The starting design is a nanobody (VHH) of 118 residues, seated against a set of strands and nearby loops on its target, the extracellular endo-alpha-(1->5)-L-arabinanase C-terminal domain-containing protein of Thiorhodovibrio frisius. Structures are computed, and every verdict on binding comes from a prediction of the interface, not a measurement.

Target sequence, possibly one domain of the protein: MRVRVHWPLAALLLLLTINVQAAENFSGQWNTIWGSGTAATNLTMTQDGNQVAGNYAYRGGAIVGVVSENVLRGSWSQTDGARGTLEFRLSPDGQSFQGRWRNGTSGPWAPDSWNGVRK

Starting nanobody: EVQLQESGGGLVQAGGSLRLSCAASGSTSSINIWGWYRQAPGKQREVVAVIFRSGTTVYVDSVKGRFTISRDNAKNTVYLQMNSLKPEDTAVYYCNVYRGADPEDNEWGKGTLVTVSS

A model of the two together, with the target as the first chain:
């Protein structure tokens, strides 16, 4: 038995609205984790064009960077004197990112990921 | 590559005003993001205000309507106009710049103390 459903015009408009809202950037509030899921911090980011500034609670962290395609590349710095670089890759639906970080600007990336889910 | 010099901190009574300045020197041709941050005694550093190259500004809620960030690209200087100051605004204020040419192009000033007496 085949059921043909005529989609109402309102549902089509809703789908278009959802597709526009799925256009992604890093602006917003994020629950982030690292340390194999045992460490957490909130992260707030604002994206303006391809530029991002953000802050997180752990050790007074600050993030700045530039987005190319779906990847934020930038730096992090903390009040304990630690600083380094990061790369966050935004998911296609804009609701999560997978990331990595390292101390300084070169050398090995940390073995732990730094991942986020939009609040 | 960029050196930052903050100025304008000091002691002021509640309700008063101060204007902070941060002048950048060195490799300043591509500064994209300026920021003001503050750290009060016993607290974590927090963002106060950020200004992007486009002129877009972001403020922490506690300072909206009282503080204004602005930039003068010709002078490589960012300002923080602080009005209606409250004792809870007492902190060391830090200037921050991001040039965007390299992920490590994130530089911090040494800070300027603002004390607001009741």
């Amino acid at each position: 038995m085949r059921v043909r459903v005529h989609w109402p015009l309102a549902a089509l408009l809703l789908l278009l609205t959802i597709n526009v809202q799925a256009a992604e950037n890093f602006s917003g509030q994020w629950n982030t984790i690292w340390g194999s899921g045992t460490a957490a911090t909130n992260l707030t980011m604002t994206q303006d064009g391809n530029q991002v500034a953000g802050n997180y609670a752990y050790r007074g962290g600050a993030i700045v960077g530039v987005v190319s395609e779906n990847v934020l590349r930038g730096s992090w710095s903390q009040t304990d004197g630690a600083r380094g670089t990061l790369e966050f890759r935004l998911s296609p639906d804009g609701q999560s990112f997978q990331g990595r970080w390292r101390n300084g600007t070169s050398g090995p990336w940390a073995p732990d990921s730094w991942n986020g889910v939009r609040k | 590559e960029v050196q930052l010099q903050e100025s304008g901190g000091g002691l002021v009574q509640a309700g008063g005003s101060l204007r902070l300045s941060c002048a950048a020197s060195g490799s300043t041709s591509s500064i994209n993001i300026w920021g003001w941050y503050r750290q009060a005694p016993g607290k974590q550093r927090e963002v106060v205000a950020v200004i992007f190259r486009s002129g877009t500004t972001v403020y922490v809620d506690s300072v909206k309507g009282r503080f204004t960030i602005s930039r003068d690209n010709a002078k490589n200087t960012v300002y923080l106009q602080m009005n209606s100051l409250k004792p809870e605004d007492t902190a060391v204020y830090y200037c921050n710049v991001y040039r965007g040419a390299d992920p490590e192009d994130n530089e911090w000033g040494k800070g300027t103390l603002v004390t607001v007496s009741s």

Numbering runs sequentially along each chain, without an antibody scheme. In the binder's CDR2, F52 lies across the target's T46, D48, Q51, V52 and A53, while S54 and T56 hydrogen-bond to target D48. CDR1 touches target Q51, and CDR3 reaches target V64, G65, G74, S75, T85 and T105. Framework residues Y37, Q44, R45, V47 and W108 extend the footprint around the target's N55, G60, A62 and S77. All substitutions are in the binder, and each mutant is compared with the parent, the best design up to that point.

What does R53G+E104Q do to the starting design?

Prediction: The modelled interaction gets stronger, and this mutant becomes the parent. In CDR2, R53 only grazes target Q51, whereas G53 hydrogen-bonds to it through the backbone. In CDR3, Q104 keeps the glutamate's contact with target T105. Binder V50 gains target A53, and binder N32 loses its hold on Q51. Shedding the long arginine may let CDR2 settle, but neither substitution is tested alone.

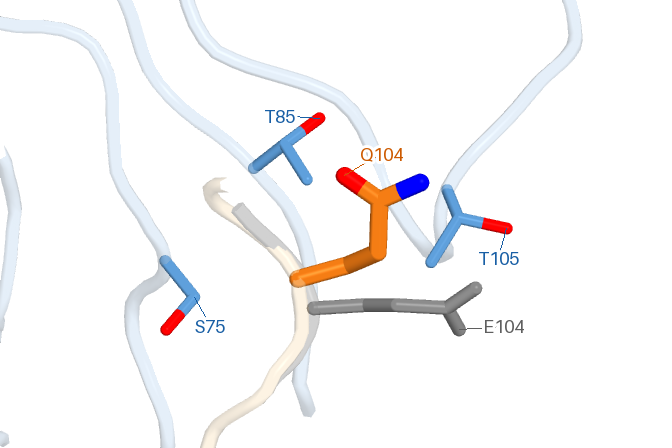
E104Q near target S75, T85 and T105, with the old side chain gray, the new one orange and target residues blue. These views use one predicted model apiece and draw its polar contacts as dashes; the discussion ignores those that don't recur across predictions.

How does I33N in CDR1 fare?

Prediction: It scores far below the parent and yields no reliable bound arrangement. I33 rests against target Q51. Asparagine is similar in size but polar, so the result suggests a need for a hydrophobic side chain here, whether for the contact or for the loop's shape.

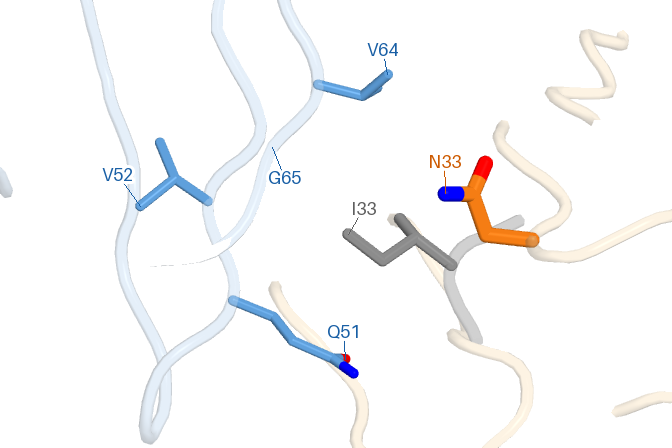
I33N with target Q51, V52, V64 and G65.

What happens with V58L+P103L?

Prediction: Predicted binding is much weaker. In CDR2, L58 extends beyond the valine's contact with target T46 to D48, V52 and A53. In CDR3, L103 keeps a backbone hydrogen bond to target S75 but loses the proline's contacts with R73 and G74. The binder shifts, and its Q44 and R45 lose their bonds to the backbone of target G60. Either added bulk or lost rigidity could be responsible.

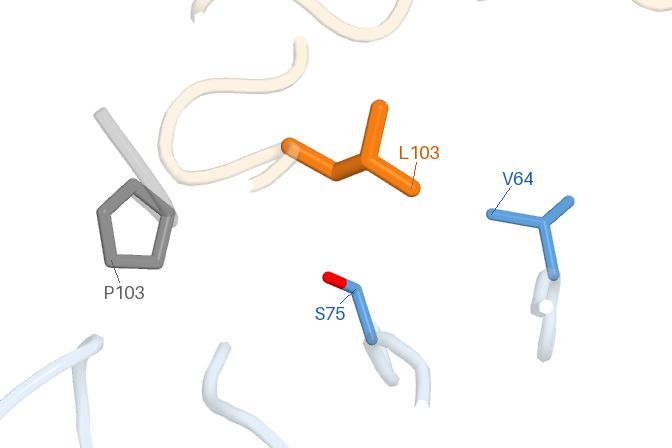
P103L with target V64 and S75, the old binder overlaid on the new pose.

What is the effect of T56K in CDR2?

Prediction: The mutant scores about level with the parent, which stays. K56 still touches target D48 but lacks the threonine's hydrogen bond, and binder P103 loses target G74. No salt bridge appears despite the opposite charges. The hydrogen bond from position 56 seems dispensable in this setting.

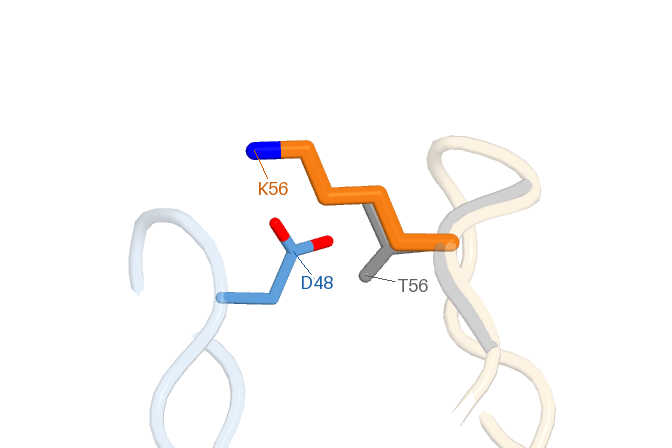
T56K beside target D48.

And F52L, in the same loop?

Prediction: It underperforms badly in silico, with no dependable placement on the target. F52 covers target T46, D48, Q51, V52 and A53. Leucine is also hydrophobic, but it probably cannot replace a broad, flat ring lying across these strands.

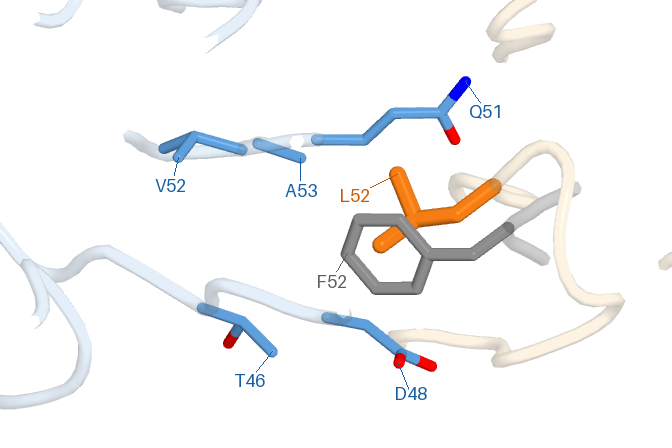
F52L with target T46, D48, Q51, V52 and A53.

What does G53A change?

Prediction: Predicted binding is essentially unchanged, and glycine stays. The binder's A53 makes the same backbone hydrogen bond to target Q51, and binder N32 regains contact with that residue. The bond needs no side chain, and there appears to be room for a methyl group.

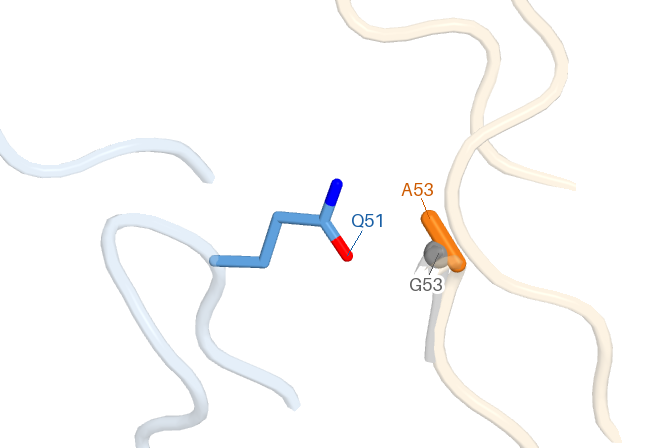
G53A beside target Q51.

How does S54T+N106W compare?

Prediction: The modelled interaction gets much weaker. T54 keeps the serine's hydrogen bond to target D48. In CDR3, W106 spreads over target A62, I63, V64, S75, W76 and S77, but forfeits the hydrogen bonds that N106 makes to S75 and, through its backbone, to R83. Wider coverage may be a poor trade for those bonds, although T54 could also contribute.

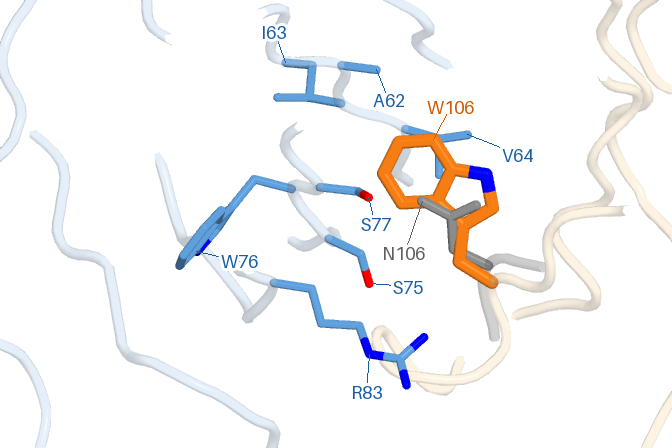
N106W with target A62, I63, V64, S75, W76, S77 and R83.

What comes of N32H+S54N?

Prediction: This mutant falls far below the parent, and its position on the target is uncertain. In the parent, N32 of CDR1 only brushes target Q51, while S54 of CDR2 hydrogen-bonds to target D48. Disturbing that bond is a plausible cause, but the larger histidine cannot be ruled out.

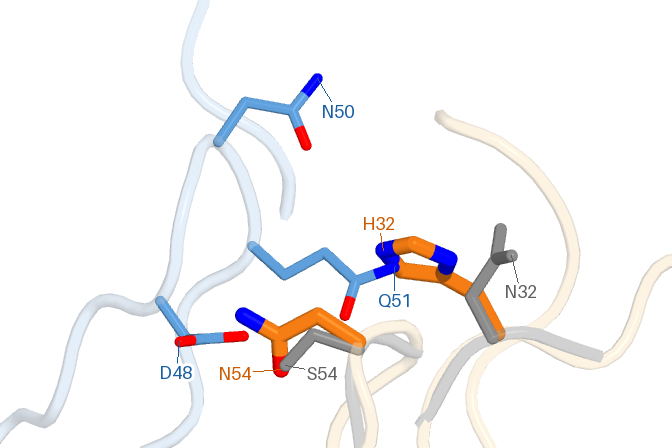
S54N and N32H with target D48, N50 and Q51, the mutant overlaid on the parent's pose.

What about Y98F+N106Q in CDR3?

Prediction: It outperforms the parent in silico and replaces it. F98 keeps the tyrosine's contacts with target V64, G65 and V66, so these need no hydroxyl. Q106 retains the asparagine's bonds to target S75 and R83, adds hydrogen bonds to the backbone of A62 and S75, and touches S77. Binder D105 gains a hydrogen bond to target S75 and a salt bridge with R83, while binder Q104 slips off target T105 and P103 meets it. Glutamine's longer reach is a likely explanation, though the substitutions are not separated.

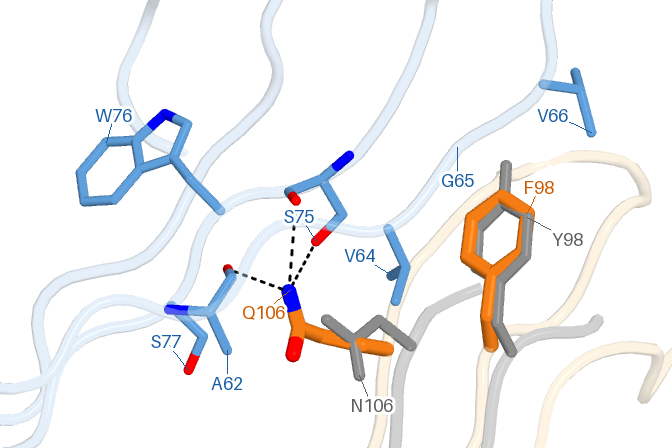
N106Q and Y98F with target A62, V64, G65, V66, S75, W76 and S77.

How does Q104P affect the same loop?

Prediction: Predicted binding is stronger, and the substitution is carried forward. Q104 only skims target V66, R73, T85 and T105, whereas P104 sits against G74 and T85. The gain comes despite binder D105 losing its hydrogen bond to target S75. Proline's compact ring probably fits this surface better and may also steady the loop.

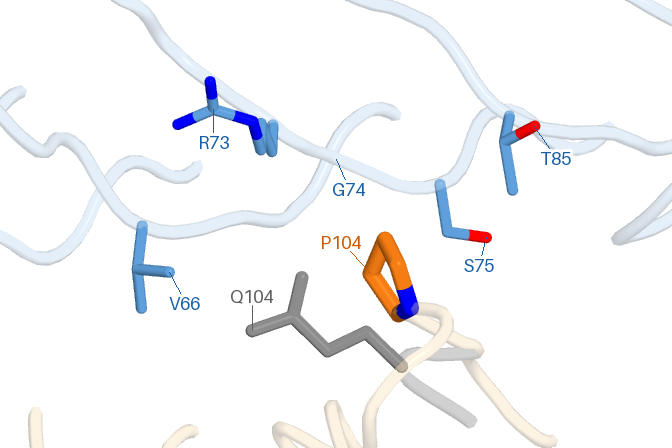
Q104P with target V66, R73, G74, S75 and T85.

What does I33V+T56S do?

Prediction: The modelled interaction stays about the same, so the parent is retained. V33 still meets target Q51. S56 keeps the hydrogen bond to target D48 without the threonine's additional packing, and binder P104 loses target T85. Trimming both side chains while preserving their chemistry appears tolerable.

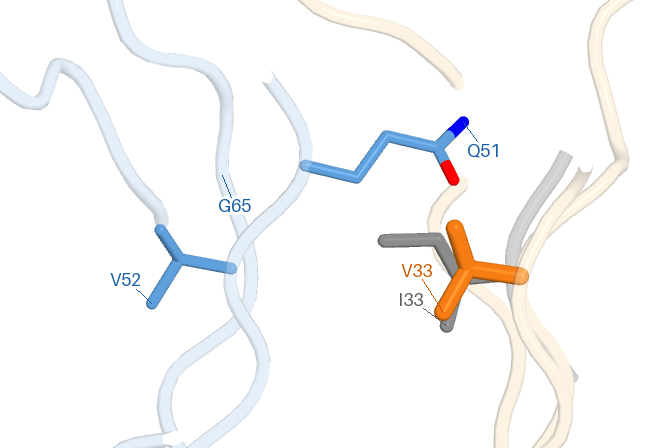
I33V with target Q51, V52 and G65.

Where does F98L+P103Q land?

Prediction: It scores below the parent. L98 touches target V64 and G65 but no longer reaches V66, and Q103 has only a faint version of the proline's contact with target T105. Binder D105 regains its bond to target S75, while P104 loses T85. Losing either ring could loosen the fit of CDR3.

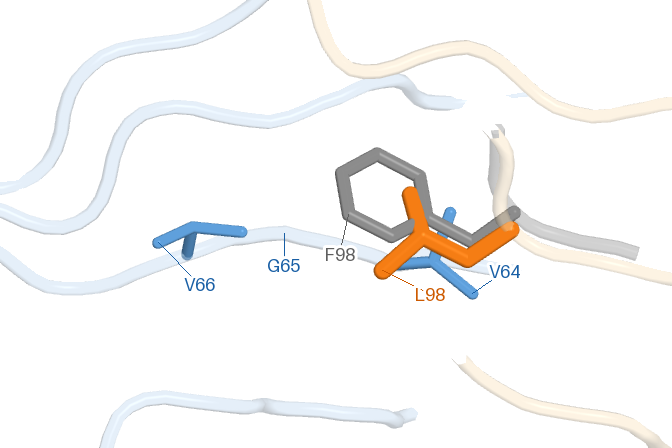
F98L with target V64, G65 and V66.

What follows from F52K+V58Y in CDR2?

Prediction: Predicted binding is far weaker. Of the patch that F52 covers, K52 touches only target D48, while Y58 firms up a marginal contact with T46. The bond from binder G53 to target Q51 disappears, as does the salt bridge from binder D105 to target R83. As with leucine, the missing ring at 52 is the likely problem.

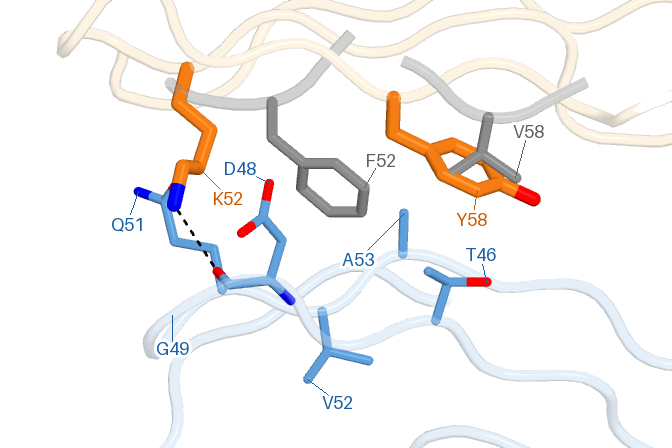
F52K and V58Y with target T46, D48, G49, Q51, V52 and A53.

How does I33V+N96T perform?

Prediction: It underperforms the parent in silico. V33 touches target Q51 and V64, while T96, at the base of CDR3, gives up the asparagine's glancing contact with V64. Binder Y37 gains a bond to the backbone of target G54, but D105 loses its salt bridge and Q106 its bonds to the backbone of target A62 and S75. Since V33 is tolerated alongside S56, suspicion falls on T96, perhaps acting through loop shape.

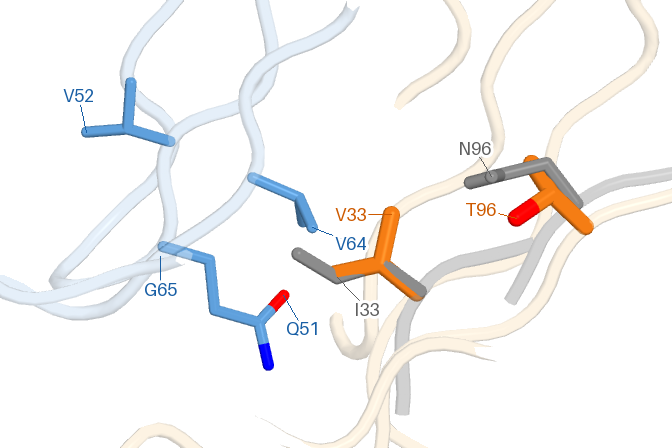
I33V and N96T with target Q51, V52, V64 and G65.

What is the result of N96W+P104T?

Prediction: The modelled interaction gets weaker. W96 makes fuller contact with target V64, and T104 touches target S75 and T85 in place of the proline's G74 and T85. Binder N32 gains a bond to target Q51, but V50 loses target A53, P103 loses T105, and the salt bridge to R83 breaks. Either substitution could be unsettling CDR3.

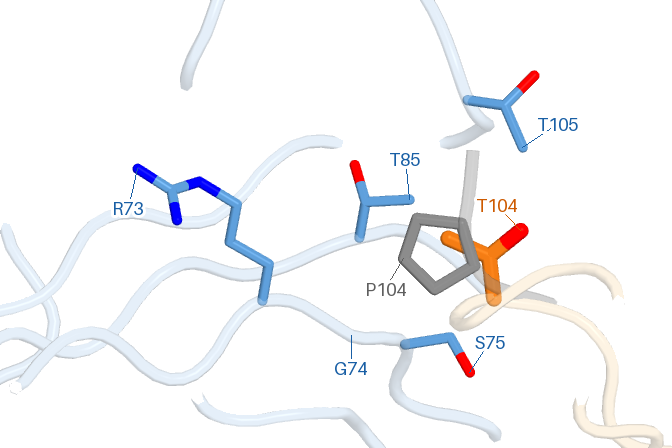
P104T with target R73, G74, S75, T85 and T105.

How does F52S+N96Y turn out?

Prediction: It scores far below the parent, with no convincing docked position. Serine is too small to cover the target patch under F52, and tyrosine adds bulk where N96 only grazes target V64. The outcome fits the other replacements of F52, though Y96 may add to the loss.

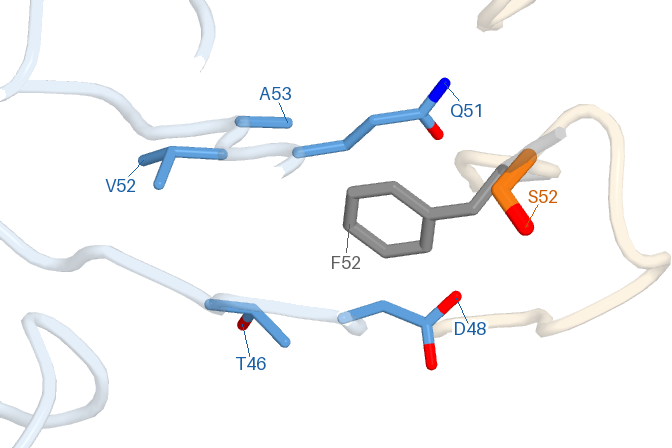
F52S with target T46, D48, Q51, V52 and A53, the mutant overlaid on the parent's pose.

What happens under T56A+Q106I?

Prediction: Predicted binding drops sharply. A56 loses the hydrogen bond to target D48 and hardly reaches it. I106 still lies against target V64 and S75 but makes none of the glutamine's hydrogen bonds. Because position 56 accepts lysine without its bond, the change at 106 is the likelier cause.

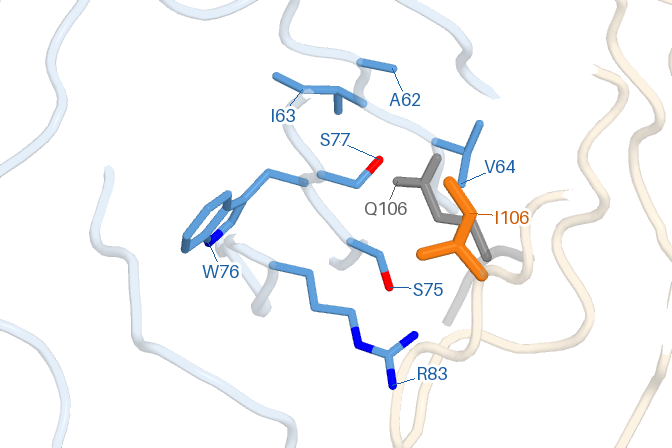
Q106I with target A62, I63, V64, S75, W76, S77 and R83.

What does Q106G do by itself?

Prediction: The modelled interaction becomes far weaker. G106 keeps only its backbone bond to target R83, losing the contacts with A62, V64, S75 and S77, and binder P104 loses target T85. This single substitution shows how much the prediction depends on the glutamine, probably for its hydrogen bonds and perhaps for loop stability too.

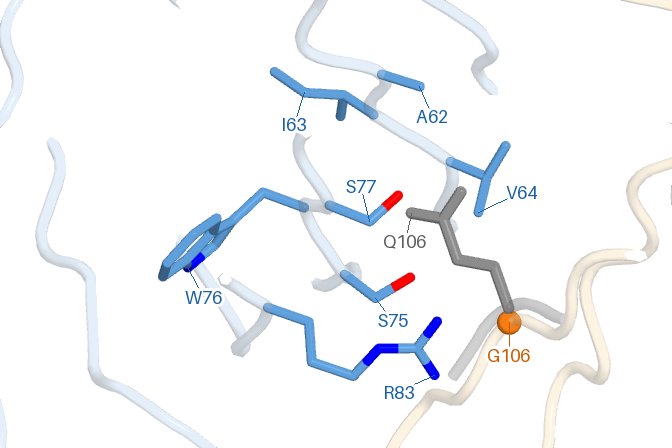
Q106G with target A62, I63, V64, S75, W76, S77 and R83.

How does F52M+S54T fare?

Prediction: It underperforms by a wide margin in silico. M52 touches target T46 and D48 but leaves Q51, V52 and A53 uncovered, while T54 preserves the bond to D48. Flexible methionine seems a poor substitute for the ring, although T54 is never tested alone.

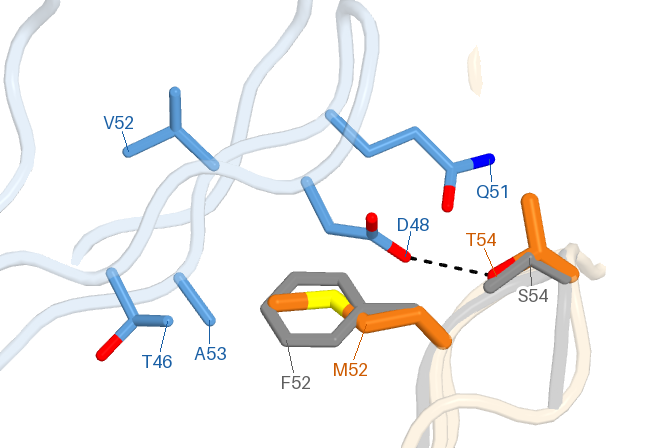
F52M and S54T with target T46, D48, Q51, V52 and A53.

Which design comes out best overall?

It is the Q104P mutant, which differs from the start by R53G+Y98F+E104P+N106Q. It scores far above the starting design, and its interface is predicted with confidence.

Final nanobody: EVQLQESGGGLVQAGGSLRLSCAASGSTSSINIWGWYRQAPGKQREVVAVIFGSGTTVYVDSVKGRFTISRDNAKNTVYLQMNSLKPEDTAVYYCNVFRGADPPDQEWGKGTLVTVSS

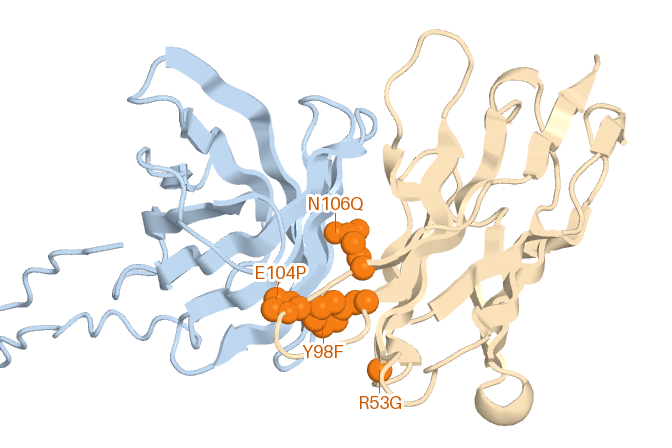
The whole final complex, with the target pale blue, the binder pale orange and side chains that differ from the start as orange spheres.

What does this target want from a binder?

The predictions favor two main anchors: phenylalanine at binder position 52, spread over target T46, D48 and Q51 to A53, and glutamine at 106, hydrogen-bonding to target A62, S75 and R83. Around the first, they favor hydrophobic isoleucine or valine at 33, glycine or alanine at 53, and serine at 54 facing target D48, with more latitude at 56. Around the second, they favor an aromatic ring at 98 over target V64 to V66, prolines at 103 and 104, and D105 paired with target R83. Framework contacts near target G60, A62 and S77 complete the interface.

The predictions disfavor non-aromatic replacements at 52, asparagine at 33, and glycine or hydrophobic side chains at 106. Changes at 54, 58, 96 and 103 also call for caution, though they are only seen in pairs. Touching more of the target is no guarantee of stronger predicted binding when it costs existing hydrogen bonds or shifts the pose.